# Mutating a minibinder against FabZ

The target is the 3-hydroxyacyl-ACP dehydratase FabZ from Fangia hongkongensis.

Target sequence: MNHSLFNTKYLMTILPHRYPFLLIDKVTEFVPHELIVSVKNVTYNEWCFQGHFYENPIYPGVLLIESIAQSSIILFQESYKKNKIATSHNWVLVGIKSRFMSPVMPGDQVFFECRPIKMLSNGSIFLEAKALVNEKVVAKATLTVGQGKQGNEQDV

Starting binder: GTISLTIDGVTVTVPVELPEDMSKMERFTLMFHAVQQFEKSDEAKSPKLQKKAMELQMKIAEASDTDDEKELKKLIKKYFDFKN

This is the structural model for those sequences.
């Protein structure tokens, strides 16, 4: 029995994103608060290849970053659900730093690994993430994800 | 289950589902959640308790940042009670 797979239909119950901006197809591994592994199958039929780039289709690095962000939201939402902690569903990408090592092309299956590393003093979580094609790292990122708080807005 | 946070004799108890094997990140998450509930509670309205709760948040975050298991265990023992 495979307990860790979330298909697209299940992801649509967690994320508000829809075509063409739901940028993960499934989750293949989930360890609450520790790890998510998600998958995006890149095909030539992606809308981005209309302009990125004409005769040289290369999947935009910023869309890999969006897939990573969506994966981190699923990780935290499902982790808090397991603890039965109510969330506001207001997950905010506070910051991101990325590096791209290799292009992603039509036909590639991209795996996104996201690992929480530490909690910051305001409750935001710092994560390391990477994107892999054929078991090789094509992108790395660090990101900080927070949950919106009403009280914090008054002390800007 | 529950997690309770006590500061200066004031206790706030929060319902949570506790796993049998609690990972390090899960412990941080639950501790931070308990501090946030403490800060929101009527019992902790005083400026002194709010300041101490914020200082506790910073100590937990620092222990996480430096991976200081000894300090983390001290904070848990001093302030928190996890009951299944």
């Amino acid at each position: 029995m495979n307990h860790s797979l979330f298909n697209t239909k299940y992801l649509m119950t967690i994320l508000p994103h829809r075509y063409p901006f739901l940028l993960i197809d499934k989750v293949t591994e989930f360890v609450p608060h520790e790890l998510i592994v998600s998958v995006k199958n890149v095909t030539y039929n992606e809308w981005c290849f209309q302009g990125h780039f004409y005769e040289n289709p290369i999947y935009p690095g910023v869309l890999l970053i969006e897939s990573i962000a969506q994966s981190s939201i699923i990780l935290f939402q499902e982790s808090y659900k397991k603890n039965k902690i109510a969330t506001s569903h207001n997950w905010v990408l506070v910051g991101i730093k990325s590096r791209f090592m290799s292009p992603v092309m039509p036909g590639d299956q991209v795996f996104f690994e996201c690992r929480p590393i530490k909690m910051l003093s305001n409750g935001s979580i710092f994560l390391e993430a990477k994107a892999l094609v054929n078991e090789k790292v094509v992108a790395k990122a660090t990101l900080t994800v927070g949950q919106g708080k009403q009280g914090n807005e008054q002390d800007v | 289950g529950t997690i309770s946070l006590t500061i200066d004799g004031v206790t706030v108890t929060v319902p949570v589902e506790l796993p049998e094997d609690m990972s390090k990140m899960e412990r941080f998450t639950l501790m931070f959640h308990a501090v946030q509930q403490f800060e929101k509670s009527d019992e902790a309205k005083s400026p002194k308790l709010q300041k101490k709760a914020m200082e506790l948040q910073m100590k937990i975050a620092e222990a996480s940042d430096t991976d200081d298991e000894k300090e983390l265990k001290k904070l848990i023992k001093k302030y928190f009670d996890f009951k299944n």

All structures and effects described here come from computation, and none was measured in the lab.

## Round 1: F32Y/Q57Y

F32, in the binder's first helix, rests against the target's M119, S121, N122 and G123. Q57, in the second helix, only grazes target S121. By the model, the double mutant is less likely to bind and is dropped. Y57 hydrogen-bonds to the target's G123 backbone, but Y32 loses S121 and N122. Two tyrosines may crowd this loop.

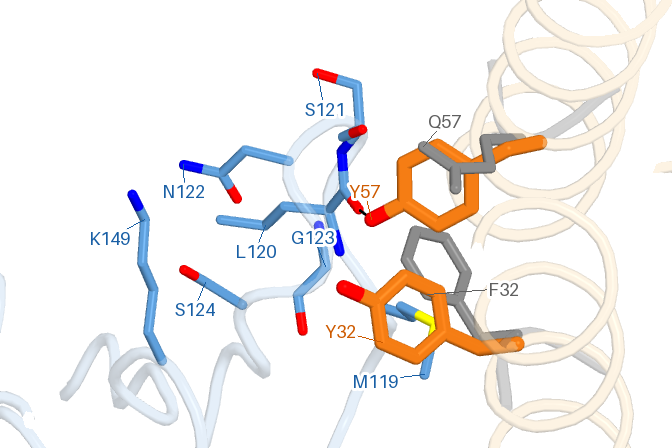
F32Y/Q57Y near target M119 to G123, with old side chains gray, new ones orange and target residues blue. Each close-up shows one of several predicted models, with close polar atoms joined by dashes; the text follows the consensus of the predictions, so the two can differ.

## Round 2: E17Q/M58L

Binder loop residue E17 hydrogen-bonds through its backbone to target N83 and forms a salt bridge with K84. M58, in the second helix, brushes target S121. The modelled chance of binding is essentially unchanged, so the starting design stays. Q17 keeps the backbone bonds without the salt bridge, suggesting the charge is dispensable. L58 remains peripheral.

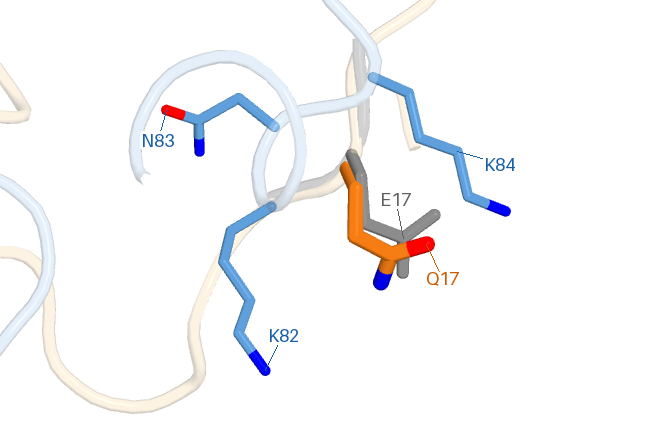
E17Q beside target K82, N83 and K84.

## Round 3: F32H

This time the binder's F32, lying against target M119 and the S121 to G123 loop, changes alone. The model finds the variant more likely to bind, making it the best design so far. H32 retains M119 and G123, while binder M25 and T29 now reach M119 too. The smaller ring may let the helix settle closer.

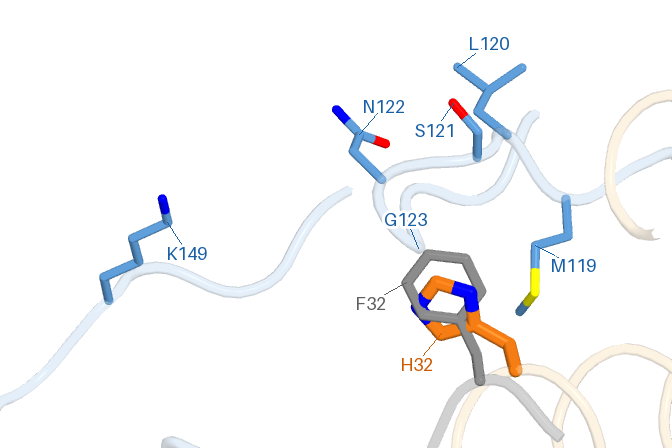
F32H with target M119 through G123.

## Round 4: P19Q/E26Y/L30W

Binder P19, in the loop, skims target N83. In the first helix, E26 touches target H33 and hydrogen-bonds to N83, which L30 also contacts. This variant is far less likely to bind, by the model, and is discarded. It has no reliable placement on the target. Two large rings near N83 could be too bulky, though no single mutation can be blamed.

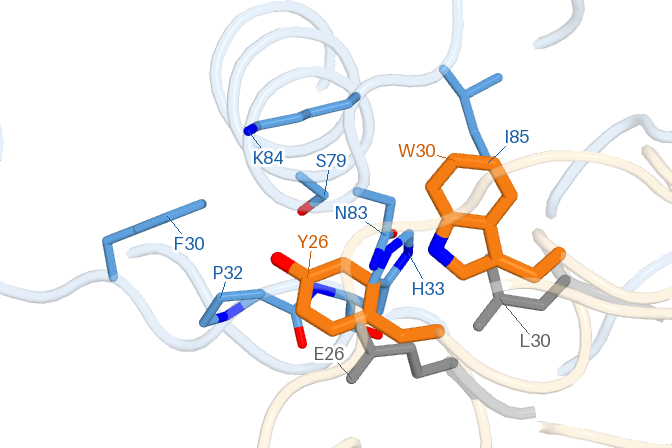
E26Y/L30W laid onto the earlier design's pose, near target H33, N83 and I85.

## Round 5: V16L/E17R/F28S

The binder's strand residue V16 touches target I85, E17 pairs with K84, and F28 in the first helix hardly reaches M119. Predicted binding becomes much less likely, and the mutations are dropped. Without a dependable bound structure, reasons are guesses: R17 might repel target K84, or S28 might weaken the binder's own packing.

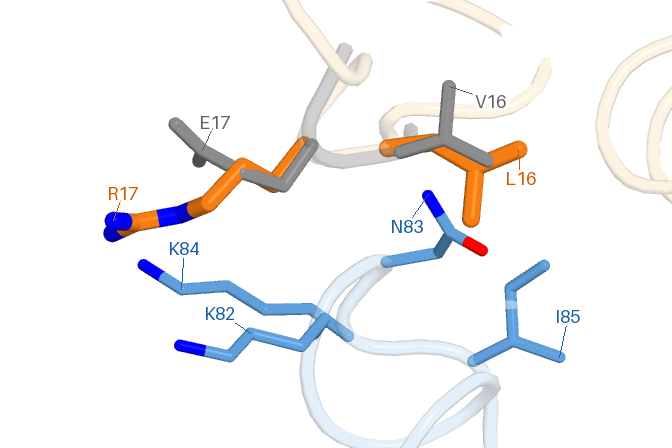
V16L/E17R laid onto the earlier design's pose, beside target K82 to I85.

## Round 6: E26Q/F28D/L30Y

All three positions lie in the binder's first helix: E26 and L30 meet target N83, and F28 is at the edge of M119. The model rates this combination far less likely to bind, so it is set aside. Its docking is too uncertain to read contacts from. Replacing a hydrophobic ring with aspartate could destabilize the helix, but either other mutation may contribute.

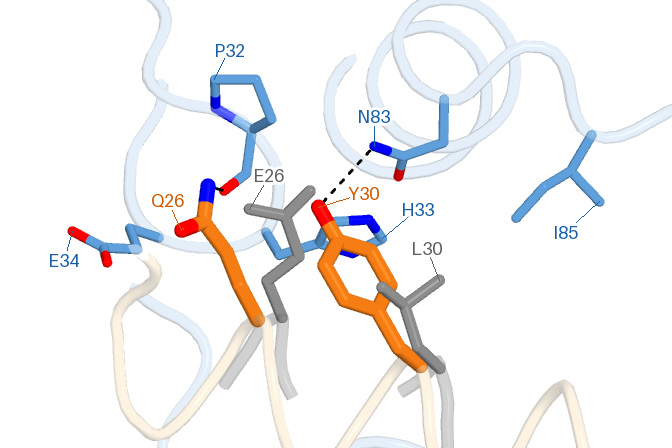
E26Q/L30Y near target H33, N83 and I85.

## Round 7: E17N/D21N/L30I

Binder E17 contacts target N83 and K84, D21 in the same loop has no consistent partner, and L30 leans on N83. By the model, the triple mutant is more likely to bind, and it becomes the best design so far.

N17 gives up the salt bridge, keeps the N83 bonds and adds a hydrogen bond to the target's K82 backbone. I30 still touches N83, now joined in that packing by binder E26, while N21 stays free and M25 leaves target M119. A short amide plausibly suits the exposed backbone here, although the three mutations share the credit.

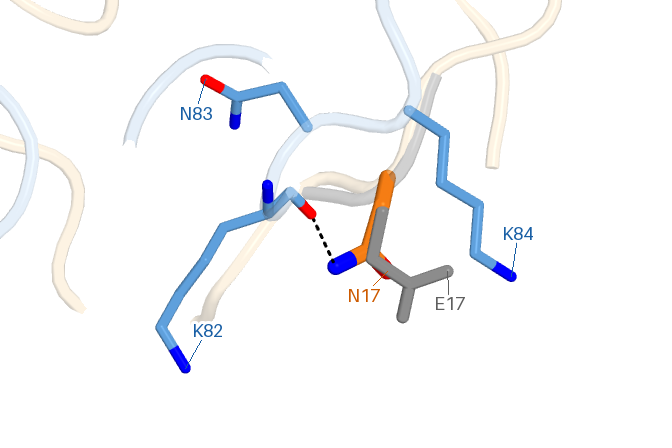
E17N beside target K82, N83 and K84.

## Round 8: M25R/H32L

In the binder's first helix, M25 nestles among target H33, P116, K118 and I125. H32 by now hydrogen-bonds to the target backbone at S121 and G123. The pair is computed to be far less likely to bind and is not kept. No trustworthy complex emerges. Arginine would put a positive charge in a largely nonpolar patch beside K118, and leucine lacks histidine's polar ring atoms; either could hurt.

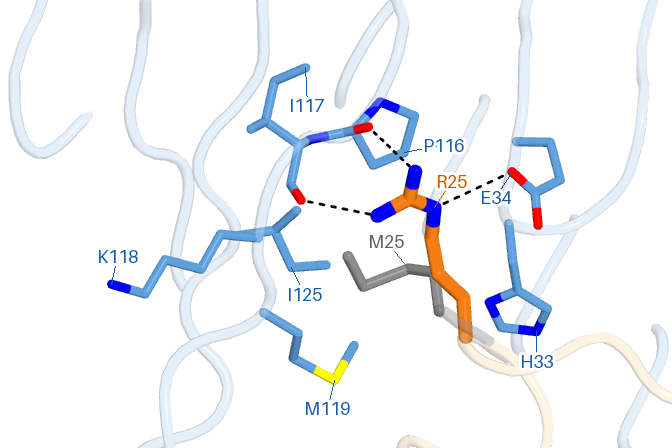
M25R among target H33, P116, K118 and I125.

## Round 9: P19R/T29V

Binder P19 has only a glancing contact with target N83, while T29, in the first helix, sits against target H33, Y80 and M119. The result is more likely to bind, according to the model, and both mutations carry forward.

R19 extends to target P32 and K82, and binder V16 picks up N83. V29 keeps threonine's partners, with a methyl in place of the hydroxyl, which should suit two rings and a methionine. Either longer reach or a more hydrophobic fit could explain the gain.

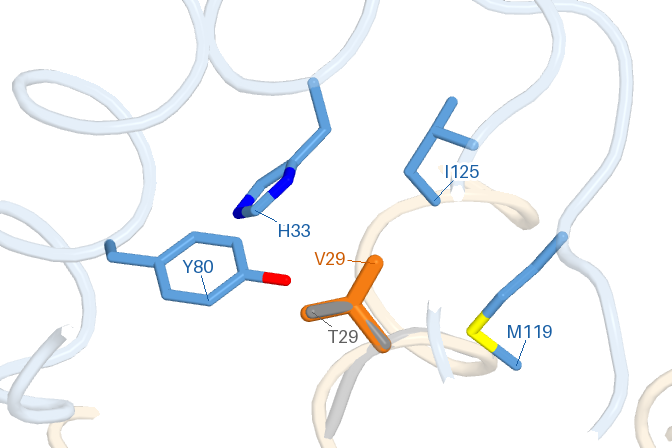
T29V against target H33, Y80, M119 and I125.

## Round 10: R19I/S23L/F28Y

In the binder's loop, R19 touches target P32 and K82, and S23 touches E34. F28 remains on the fringe of target M119. The model makes this variant much less likely to bind, so it is dropped. It cannot be placed with any certainty. Leucine may be a poor neighbor for the charged E34, and isoleucine lacks arginine's reach.

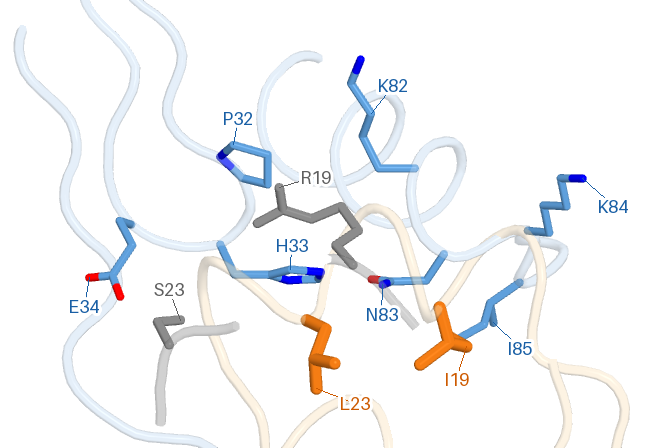
R19I/S23L laid onto the earlier design's pose, near target P32, E34 and K82.

## Round 11: F28E/H32K

Binder F28 grazes target M119, and H32 contacts M119 and G123 while bonding to the S121 and G123 backbone. Binding is far less likely, by the model, and neither mutation stays. K32 keeps the G123 bond but not the one to S121, and E28 stays marginal. Binder R19, M25 and A61 lose target K82, H33 and L120 respectively, suggesting the new charges shift the whole binder.

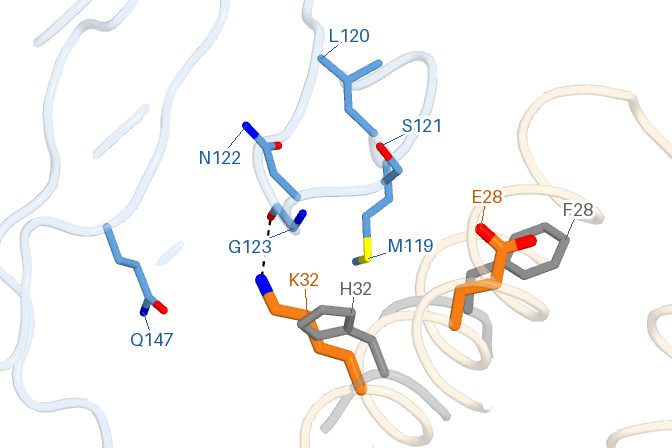
F28E/H32K near target M119, S121 and G123.

## Round 12: S23N/M25L/H32T

Binder S23 meets target E34, M25 spans target H33 and P116 to K118, and H32 lies along M119 and G123. The model judges the variant far less likely to bind, and it is discarded. N23 scarcely reaches E34, L25 keeps only P116 and K118, and T32 only M119. Binder F28 gains contact with M119, but the shorter side chains at 25 and 32 probably leave the surface underfilled.

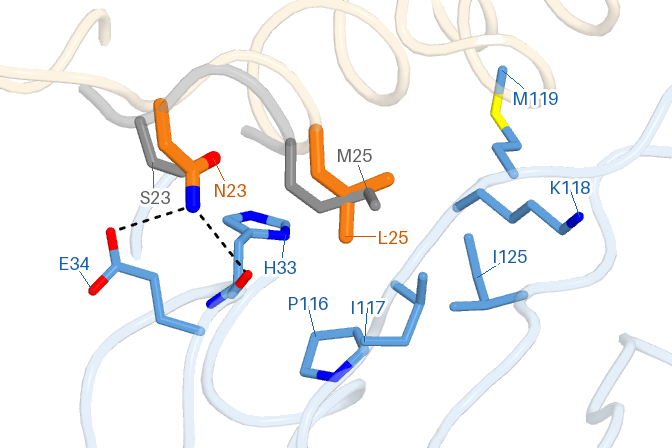
S23N/M25L near target H33, E34, P116 and K118.

## Round 13: E26Q/Q57K

Binder E26 lies against target H33 and N83, hydrogen-bonding to the latter, while Q57 skims S121. This pair is much less likely to bind in the model and is not adopted. Q26 retains only target H33, and binder R19 loses P32 and K82. K57 stays peripheral, while binder H32 trades its S121 bond for contact with N122. Losing the glutamate's hold on N83 may release the neighboring binder loop.

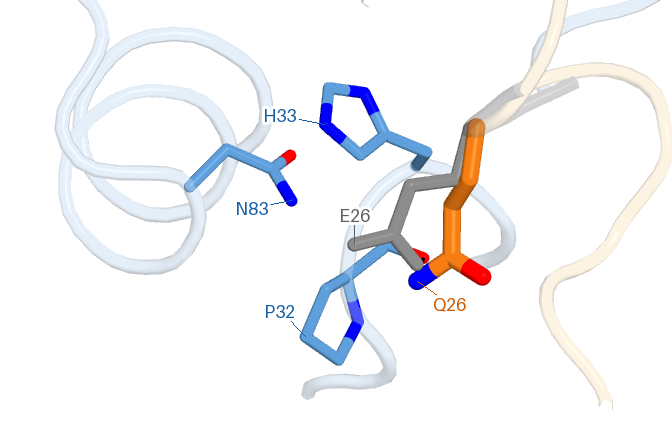
E26Q with target P32, H33 and N83.

## Round 14: F28L/Q57K

Binder F28 and Q57 have only faint contacts, with target M119 and S121 respectively. By the model, the variant is more likely to bind, and it is the new best design so far. Both replacements remain marginal, and binder H32 gains target N122 while losing its bonds to the target backbone, so the contacts do not explain the improvement. Since Q57K is tolerated here, E26Q is the likelier cause of round 13's loss.

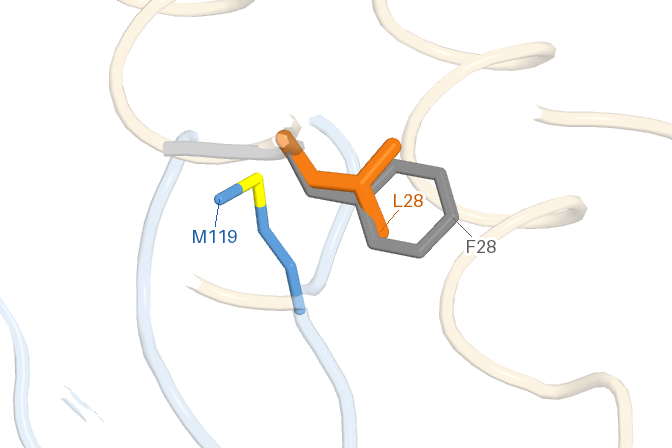
F28L next to target M119.

## Round 15: A61D

A61, in the binder's second helix, fits against target L120 and S121. The mutation leaves the design less likely to bind, by the model, and is dropped. D61 keeps both contacts and adds a hydrogen bond to the S121 backbone. Other contacts rearrange, with binder R19 losing target K82 and S23 losing its hydrogen bond to E34. A larger, polar group beside leucine may cost more than the new bond repays.

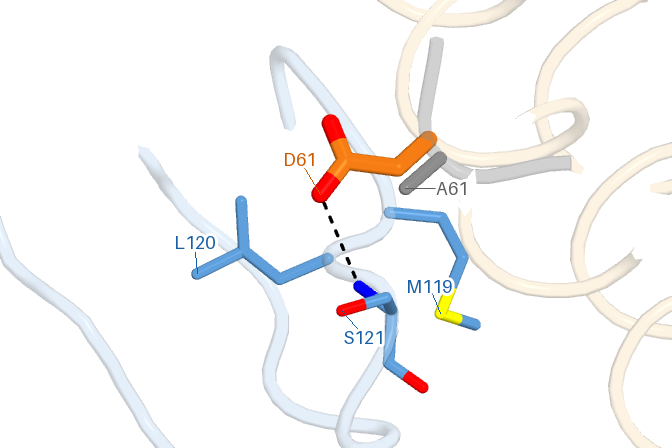
A61D beside target M119, L120 and S121.

## Round 16: R19M/A61N

Binder R19 rests on target P32 and K82, and A61 on L120 and S121. The model finds this variant far less likely to bind, so it is not kept. Both replacements preserve those contacts, but binder S23 loses its hydrogen bond to target E34, and D65 its packing against K118. This fits a preference for something small and nonpolar at 61, though R19M may contribute.

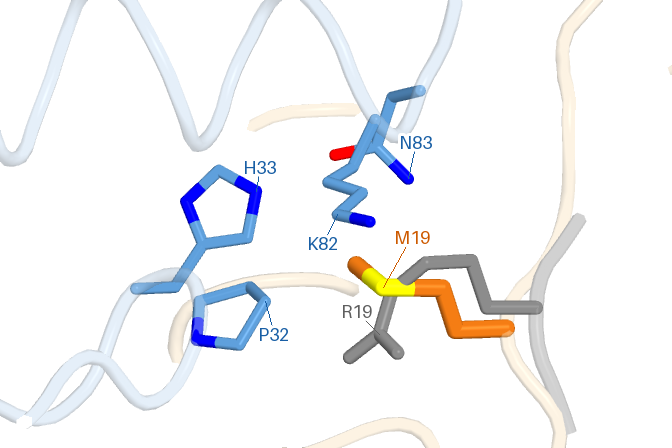
R19M near target P32, H33, K82 and N83.

## The final design and what FabZ wants

The best design overall comes from round 14 and carries E17N/P19R/D21N/F28L/T29V/L30I/F32H/Q57K. By the model, it is far more likely to bind than the start, and its interface is confidently predicted.

Final binder: GTISLTIDGVTVTVPVNLRENMSKMERLVIMHHAVQQFEKSDEAKSPKLQKKAMELKMKIAEASDTDDEKELKKLIKKYFDFKN

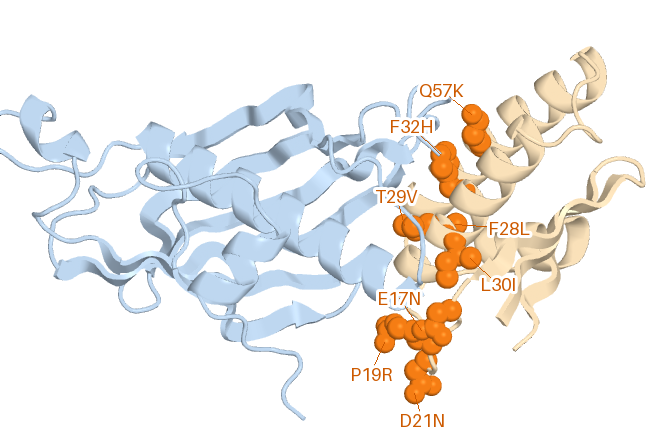
The final complex, with the target pale blue, the binder pale orange and side chains that differ from the start as orange spheres.

The predictions favor a first helix that lays M25 against target H33, P116 and K118, a small hydrophobe such as V29 against target H33, Y80 and M119, and histidine at 32 by M119 and G123. Of these choices, only the histidine was tested alone.

Around target N83, they favor a short amide at binder position 17, glutamate at 26 and an aliphatic residue at 30. In the binder's loop, R19 reaches target P32 and K82, and a small polar S23 bonds to E34. The second helix is best served by alanine at 61, while its untested S64 and D65 engage the target's M119 backbone and K118.

The predictions argue against larger polar residues at 61 and, from combined mutations only, against aromatics at 26 or 30, small polar or acidic residues at 28, and replacing M25, E26 or H32. An extra hydrogen bond does not by itself improve predicted binding when contacts elsewhere slip.